User: The target is a bacterial DUF2442 domain-containing protein, and the design is a minibinder.

Target sequence: MKWQEWTSAADNASLWQGREEKGLLKAEHLSDYVLRLWFQDGLDVSLYELDFYPLVVEENPGGVFAPLKDKERFQQVRGEYALIWPNPETGAYDEHAIDIAPECVRFFCERYGNPLKVAEKRMAPS

Starting binder sequence: SNFSEEEEEKIEEILNADSAEKIRSVLSQIARERLEDVIVAAMKRALGQGKQETFYVLAEVLEEL

A model of the two together, with the target as the first chain:
């Protein structure tokens, strides 16, 4: 899908500068639409739990995320860099898989996620 | 959470906008107490439609609130 060009795209890109350095490391499904999410923050790891019910169920009737209303599909998430779910047509993590850019996931985690205390003396699990 | 018909129309205007200035103009017509809910809803729909630049503009406005 092509990005729509903007007259002030440089200013918008500047807003997101640096968030790509805080990439998603891992995603773990906990229950329903709740994920636990690990992000790289330089030498540290930030950990959140985020409920995707608003994104998947409430705000996307007929949108790209609609197949994820099926909890069996939702739980197949992977978080190696982006959040990714299998292509609903093939069941594979192919070029048409459902995904969310890591900076968008991080944005929602920072505003609406439940931050978990990473032990101040330890890194997140490998 | 349900949005009024007027709010739904504003969200569609935002999603169809072709500039940051248009997005901000539409947002200026929304009551301050409703802005966060409307912006967040529009951000979720922008992701579902692959409109990442719309998402980034909305995020910028939200951080200004």
């Amino acid at each position: 899908m092509k990005w729509q060009e903007w007259t002030s795209a440089a200013d918008n890109a500047s807003l997101w500068q640096g968030r790509e350095e805080k990439g998603l490391l891992k995603a773990e499904h906990l229950s329903d639409y709740v994920l636990r999410l690990w992000f790289q923050d330089g030498l540290d790891v930030s950990l959140y739990e985020l409920d995707f019910y608003p994104l998947v169920v409430e705000e996307n009737p007929g949108g790209v995320f609609a197949p994820l209303k099926d909890k069996e599909r939702f739980q197949q998430v992977r978080g190696e860099y982006a959040l990714i779910w299998p292509n609903p047509e093939t069941g594979a993590y192919d070029e048409h898989a459902i995904d969310i850019a890591p900076e968008c996931v991080r944005f929602f985690c920072e505003r609406y996620g439940n931050p978990l205390k990473v032990a101040e003396k330890r890194m997140a699990p490998s | 959470s349900n949005f009024s018909e007027e709010e739904e129309e504003k969200i569609e205007e935002i999603l169809n906008a072709d500039s940051a200035e248009k997005i901000r103009s539409v947002l200026s017509q929304i009551a301050r107490e409703r802005l966060e809910d409307v912006i967040v809803a529009a951000m979720k729909r922008a992701l579902g439609q692959g409109k990442q630049e719309t998402f980034y503009v909305l995020a910028e406005v939200l951080e200004e609130l």

Reply: Every structure and effect on binding described here comes from computation, not from experiment.

User: What does Phe55Leu, in the binder's fourth helix, do?

Reply: It ranks lower than the starting design. Neither version has a reliably modelled binding pose, so contacts cannot explain the loss of rank.

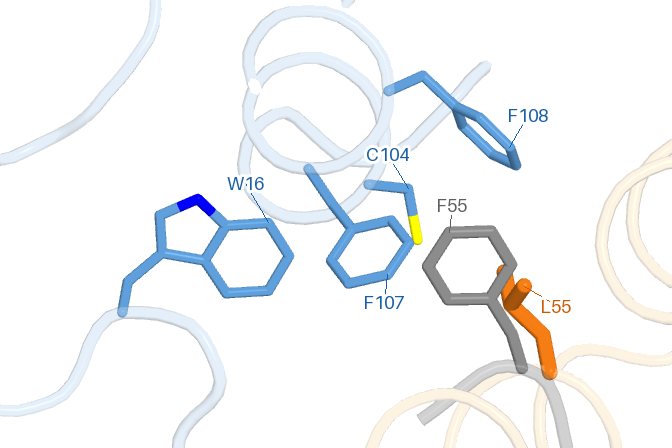
Phe55Leu with target Trp16, Cys104, Phe107 and Phe108, showing the old side chain in gray, the new one in orange and target residues in blue. In every panel, a dashed line is a polar contact in that particular model; the description keeps to bonds found in a majority of the models.

User: And Gln52Phe, in the same helix?

Reply: This is predicted to be deleterious. Trading a polar amide for an aromatic ring leaves the pose unresolved, with no contacts to interpret.

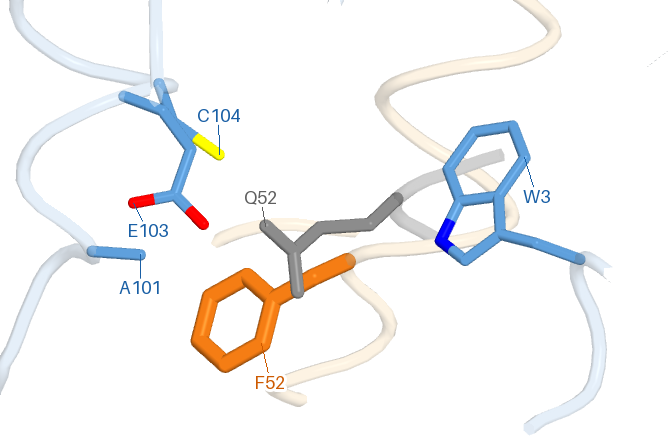
Gln52Phe with target Trp3, Ala101, Glu103 and Cys104.

User: What about Ser25Glu, in the second helix?

Reply: It is predicted to be neutral. The placement remains uncertain with the added negative charge, and the starting sequence stays the working design.

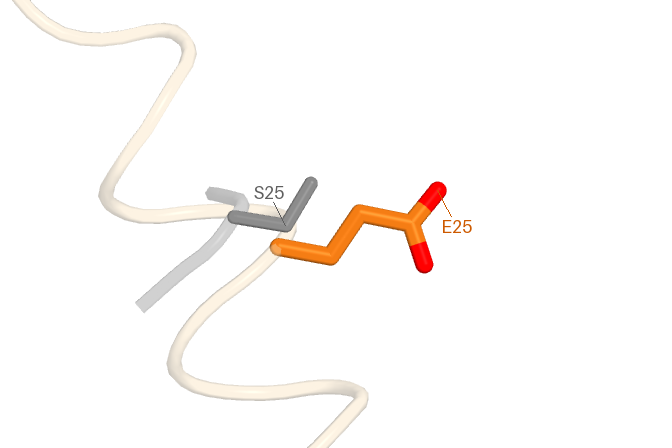
Ser25Glu, with no target residue close enough to draw.

User: How does Tyr56Trp, in the fourth helix, fare?

Reply: The modelled interaction gets stronger, and this becomes the working design. The binder now has a credible pose, with Trp56 against target Leu15, Trp16, Arg19, Glu103, Cys104 and Phe107. The larger indole plausibly fills this site better than tyrosine, meeting both hydrophobic residues and the nonpolar stems of charged ones.

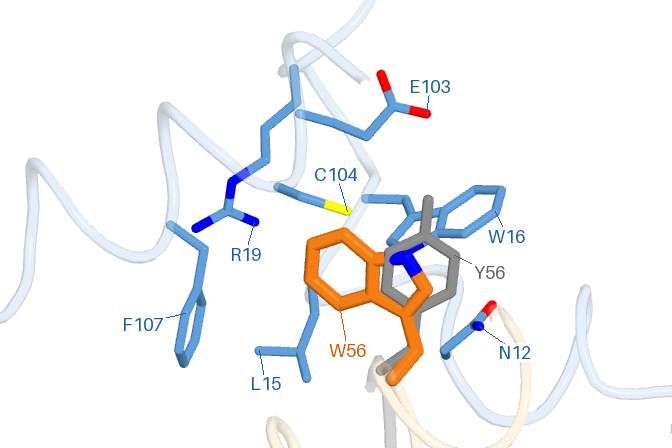
Tyr56Trp with target Leu15, Trp16, Arg19, Glu103, Cys104 and Phe107.

User: What happens with Gly48Pro, in the third helix?

Reply: It ranks far lower. Gly48 only grazes target Val64 and Phe65, yet with proline the pose becomes unreliable. Proline lacks the backbone NH that a helix uses for hydrogen bonding, so it may distort this one.

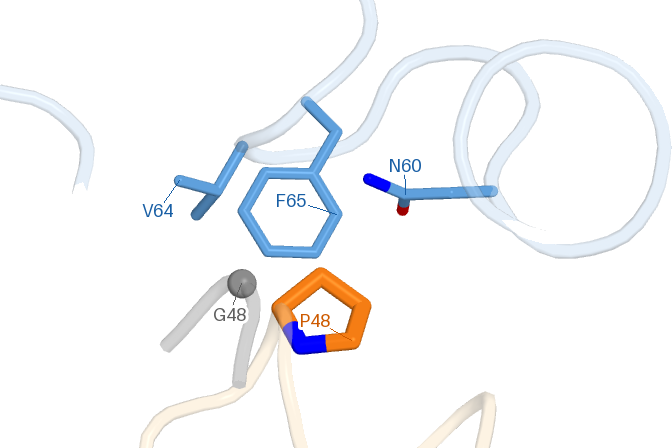
Gly48Pro with target Asn60, Val64 and Phe65.

User: And Ala59Val, in the fourth helix?

Reply: The modelled interaction gets much weaker. Ala59 rests against target Phe107, whereas the valine version has no dependable pose. There may be room for only a small side chain beside that ring.

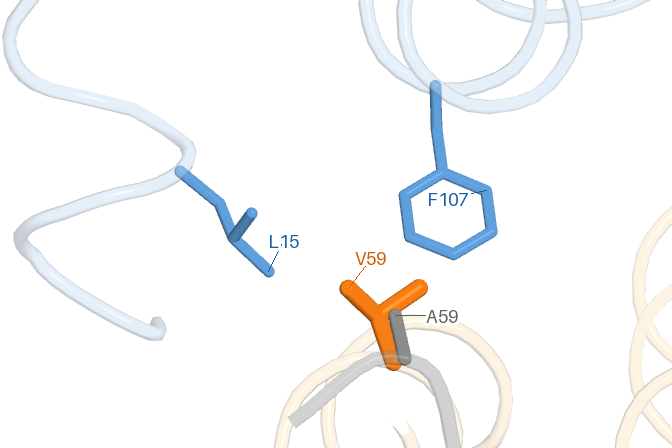
Ala59Val with target Leu15 and Phe107.

User: What does Leu47Tyr do in the third helix?

Reply: It is predicted to be strongly deleterious. Leu47 nestles among target Leu55, Phe65, Ile100 and Cys104, and with tyrosine the binder no longer settles in place. A rigid ring with a polar hydroxyl probably fits this hydrophobic pocket poorly.

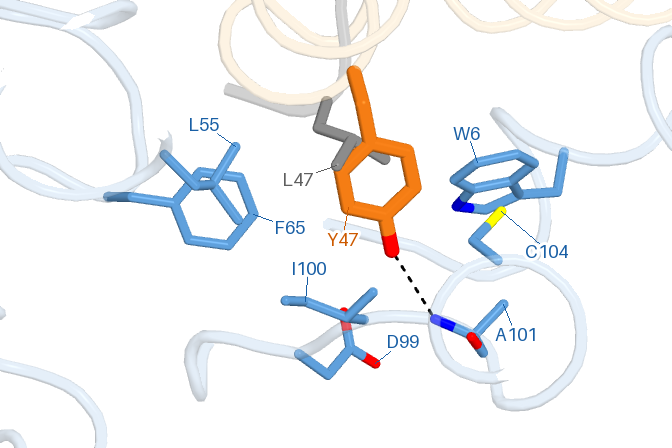
Leu47Tyr with target Leu55, Phe65, Ile100 and Cys104.

User: How about Glu60Asp, in the fourth helix?

Reply: It ranks far higher and joins Trp56 in the working design. Glu60 brushes target Asp11 and Leu15, while Asp60 makes no consistent target contact. Elsewhere, binder Lys44 gains a backbone hydrogen bond to target Asn60, and binder Arg45 a salt bridge with target Glu59, although binder Gln52 leaves target Trp16. The shorter side chain may ease repulsion from Asp11 and let the binder reseat, but that is an inference.

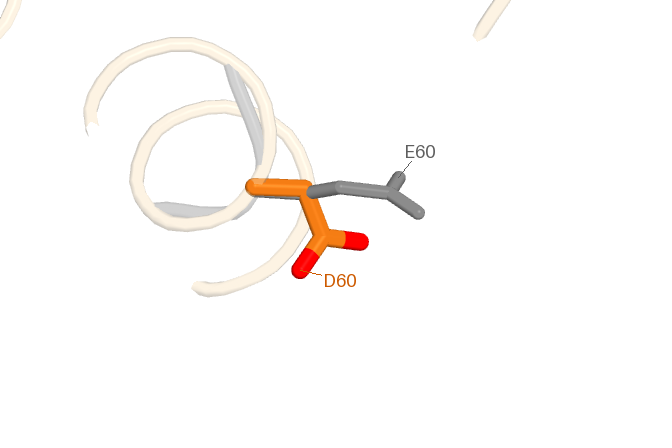
Glu60Asp, with the old binder laid onto the new pose and no target residue close enough to draw.

User: What if the mutation is Leu47Met?

Reply: The modelled interaction gets weaker. Methionine keeps leucine's contacts with target Leu55, Cys104 and Phe108, and exchanges Phe65 for Ile100. Binder Lys44, however, loses target Pro54, Phe108 and the hydrogen bond to Asn60. Leucine's branched shape may seat the helix better than a flexible, unbranched chain.

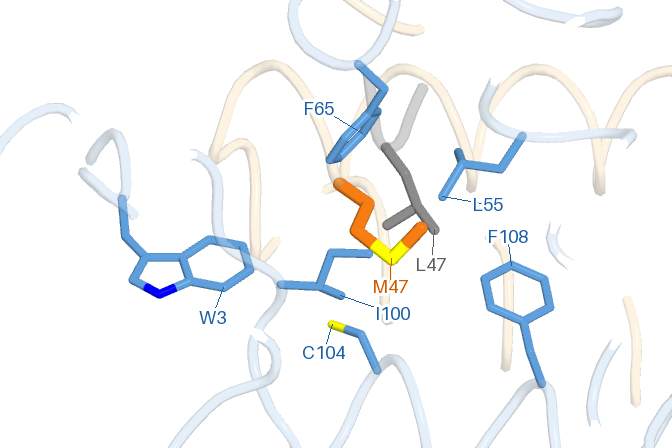
Leu47Met with target Leu55, Phe65, Ile100, Cys104 and Phe108.

User: And Lys44Asn, one helical turn away?

Reply: This is predicted to be beneficial and is carried forward. Like lysine, the shorter, uncharged asparagine lies against target Pro54, Leu55, Glu59 and Phe108, with a backbone hydrogen bond to Asn60. Binder Leu47 loses its contact with target Phe65, so the contacts do not account for the gain.

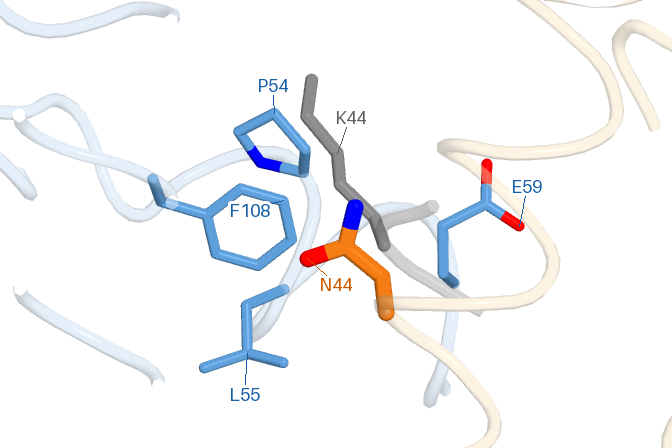
Lys44Asn with target Pro54, Leu55, Glu59 and Phe108.

User: What comes of Met43Phe, next door?

Reply: It ranks far lower. Met43 lies against target Phe107 and Phe108, and the phenylalanine version cannot be placed with confidence. Methionine can probably bend around those rings where a stiff aromatic side chain cannot.

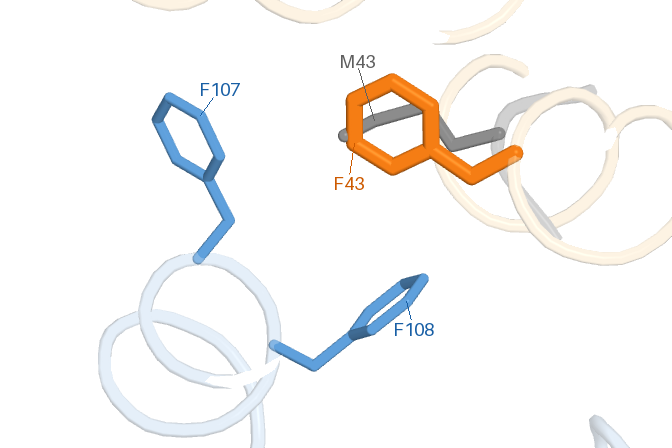
Met43Phe with target Phe107 and Phe108.

User: How does Trp56Val compare with the working design?

Reply: The modelled interaction is much weaker. Tryptophan bridges target Leu15, Trp16 and Arg19 on one side and Glu103, Cys104 and Phe107 on the other, while valine yields no trustworthy pose. Together with the tyrosine result, this suggests that the broad indole anchors the binder.

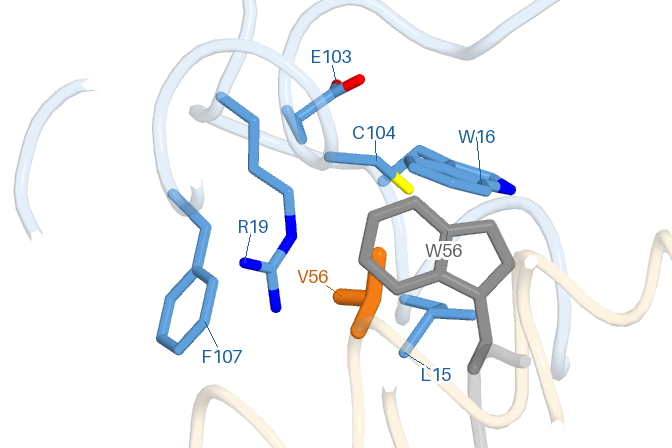
Trp56Val with target Leu15, Trp16, Arg19, Glu103, Cys104 and Phe107.

User: What about Asn44Trp?

Reply: It is predicted to be neutral, so Asn44 stays. Tryptophan retains asparagine's contacts and adds target Phe52. Binder Gln52 and Phe55 pick up target Trp16 and Phe107, respectively, while binder Leu47 loses target Leu55. The position evidently has room for bulk, but the extra contact brings no net gain.

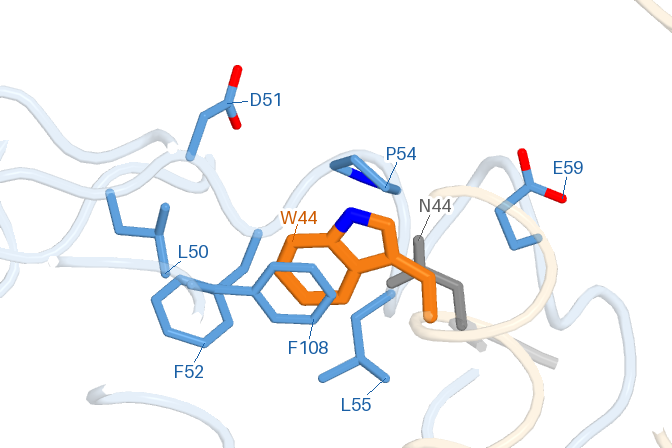
Asn44Trp with target Phe52, Pro54, Leu55, Glu59 and Phe108.

User: And Leu47Gly?

Reply: This round's design ranks far lower. Leucine sits against target Leu55 and Cys104, whereas glycine only skims Cys104. Binder Asn44 also loses target Pro54, Glu59 and the hydrogen bond to Asn60. New contacts from binder Gln52, Phe55 and Val57 to target Trp16, Phe107 and Leu15, respectively, do not compensate. Glycine likely leaves the pocket empty and loosens the helix.

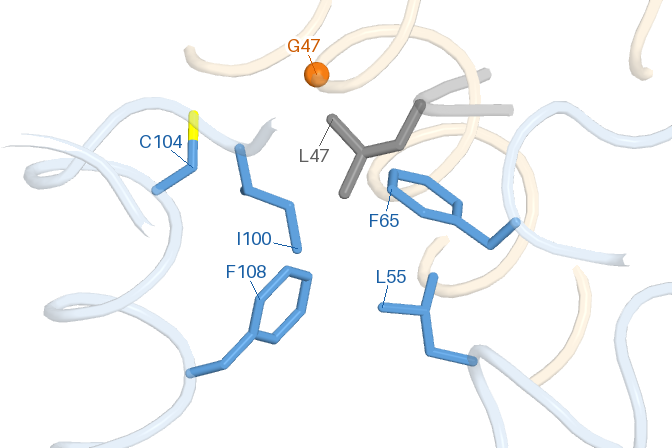
Leu47Gly with target Leu55, Phe65, Ile100, Cys104 and Phe108.

User: What does Arg45Glu, in the third helix, do?

Reply: It is predicted to be highly deleterious. Arginine's salt bridge with target Glu59 gives way to two negative charges close together. Binder Asn44 loses target Pro54, Glu59 and Asn60, though binder Leu62 gains a backbone hydrogen bond to target Arg111. Repulsion plausibly pushes this part of the helix away.

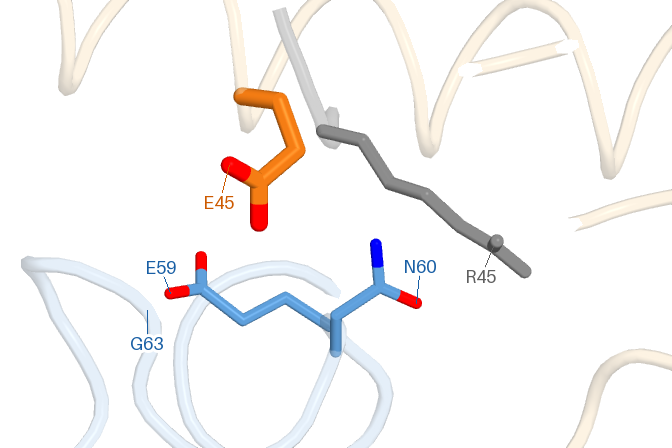
Arg45Glu with target Glu59, Asn60 and Gly63.

User: How does Leu62Ile fare, near the end of the fourth helix?

Reply: It ranks about the same, and Leu62 is kept. Isoleucine preserves the contacts with target Phe107 and Arg111 but not Tyr112. Either hydrophobic shape seems adequate here.

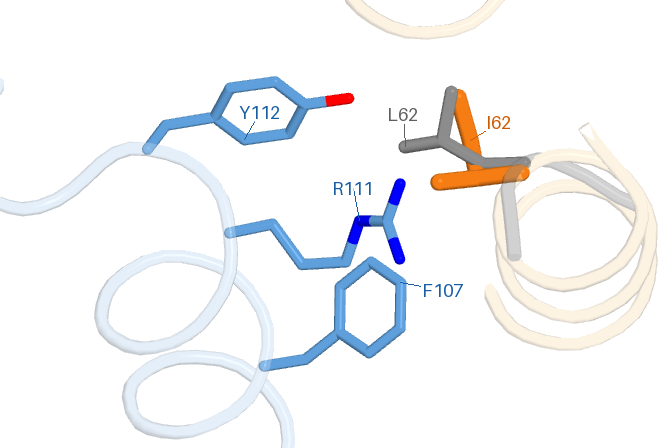
Leu62Ile with target Phe107, Arg111 and Tyr112.

User: And Ala41Lys, in the third helix?

Reply: The modelled interaction gets far weaker. Alanine has only a glancing contact with target Glu59, while lysine lies against it and forms a salt bridge. But binder Arg45 loses its packing against Glu59, binder Asn44 loses target Phe108, and binder Val57 loses target Trp6. Lysine may crowd Arg45 and shift the binder, costing more than the new charge pair provides.

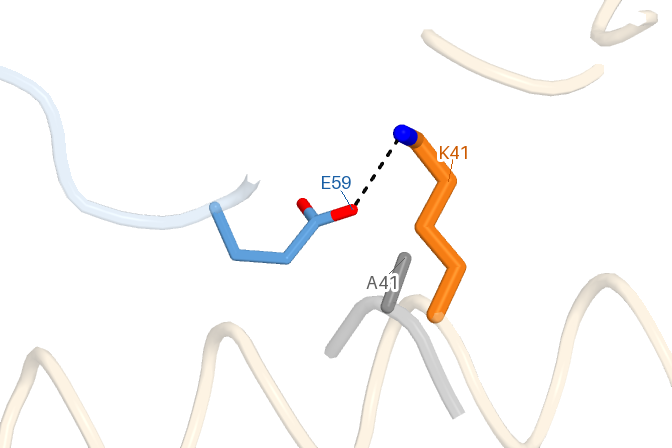
Ala41Lys with target Glu59.

User: Which design is best overall?

Reply: The one carrying Tyr56Trp, Glu60Asp and Lys44Asn. It ranks far higher than the start and has a confidently predicted interface.

Final binder sequence: SNFSEEEEEKIEEILNADSAEKIRSVLSQIARERLEDVIVAAMNRALGQGKQETFWVLADVLEEL

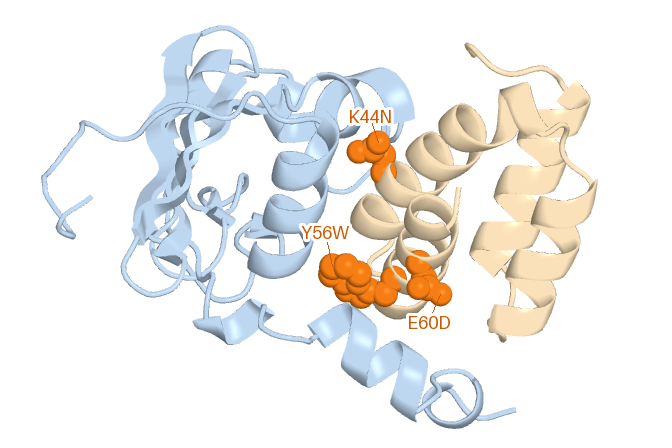
The final complex, with the target pale blue, the binder pale orange and side chains that differ from the start as orange spheres.

User: What does this target want from a binder?

Reply: The predictions favor a closely fitted hydrophobic face on the binder's third and fourth helices. It needs tryptophan at binder position 56, between target Trp16 and Phe107, and leucine at 47, against target Leu55 and Cys104. Flexible Met43 and small Ala59 suit the surface around target Phe107. Binder Phe55 meets target Cys104 and Phe108, though it is varied only before a reliable pose emerges.

Around that core, the predictions favor a positive charge at binder position 45 to pair with target Glu59, alanine at 41, and aspartate over glutamate at 60. Position 44 does better with asparagine than lysine and also accepts tryptophan, while 62 takes leucine or isoleucine.

They disfavor a smaller residue at 56, tyrosine, methionine or glycine at 47, added bulk at 43 or 59, proline at 48, and a negative charge at 45. Even a new salt bridge, as from lysine at 41, can accompany a weaker modelled interaction when existing packing is lost.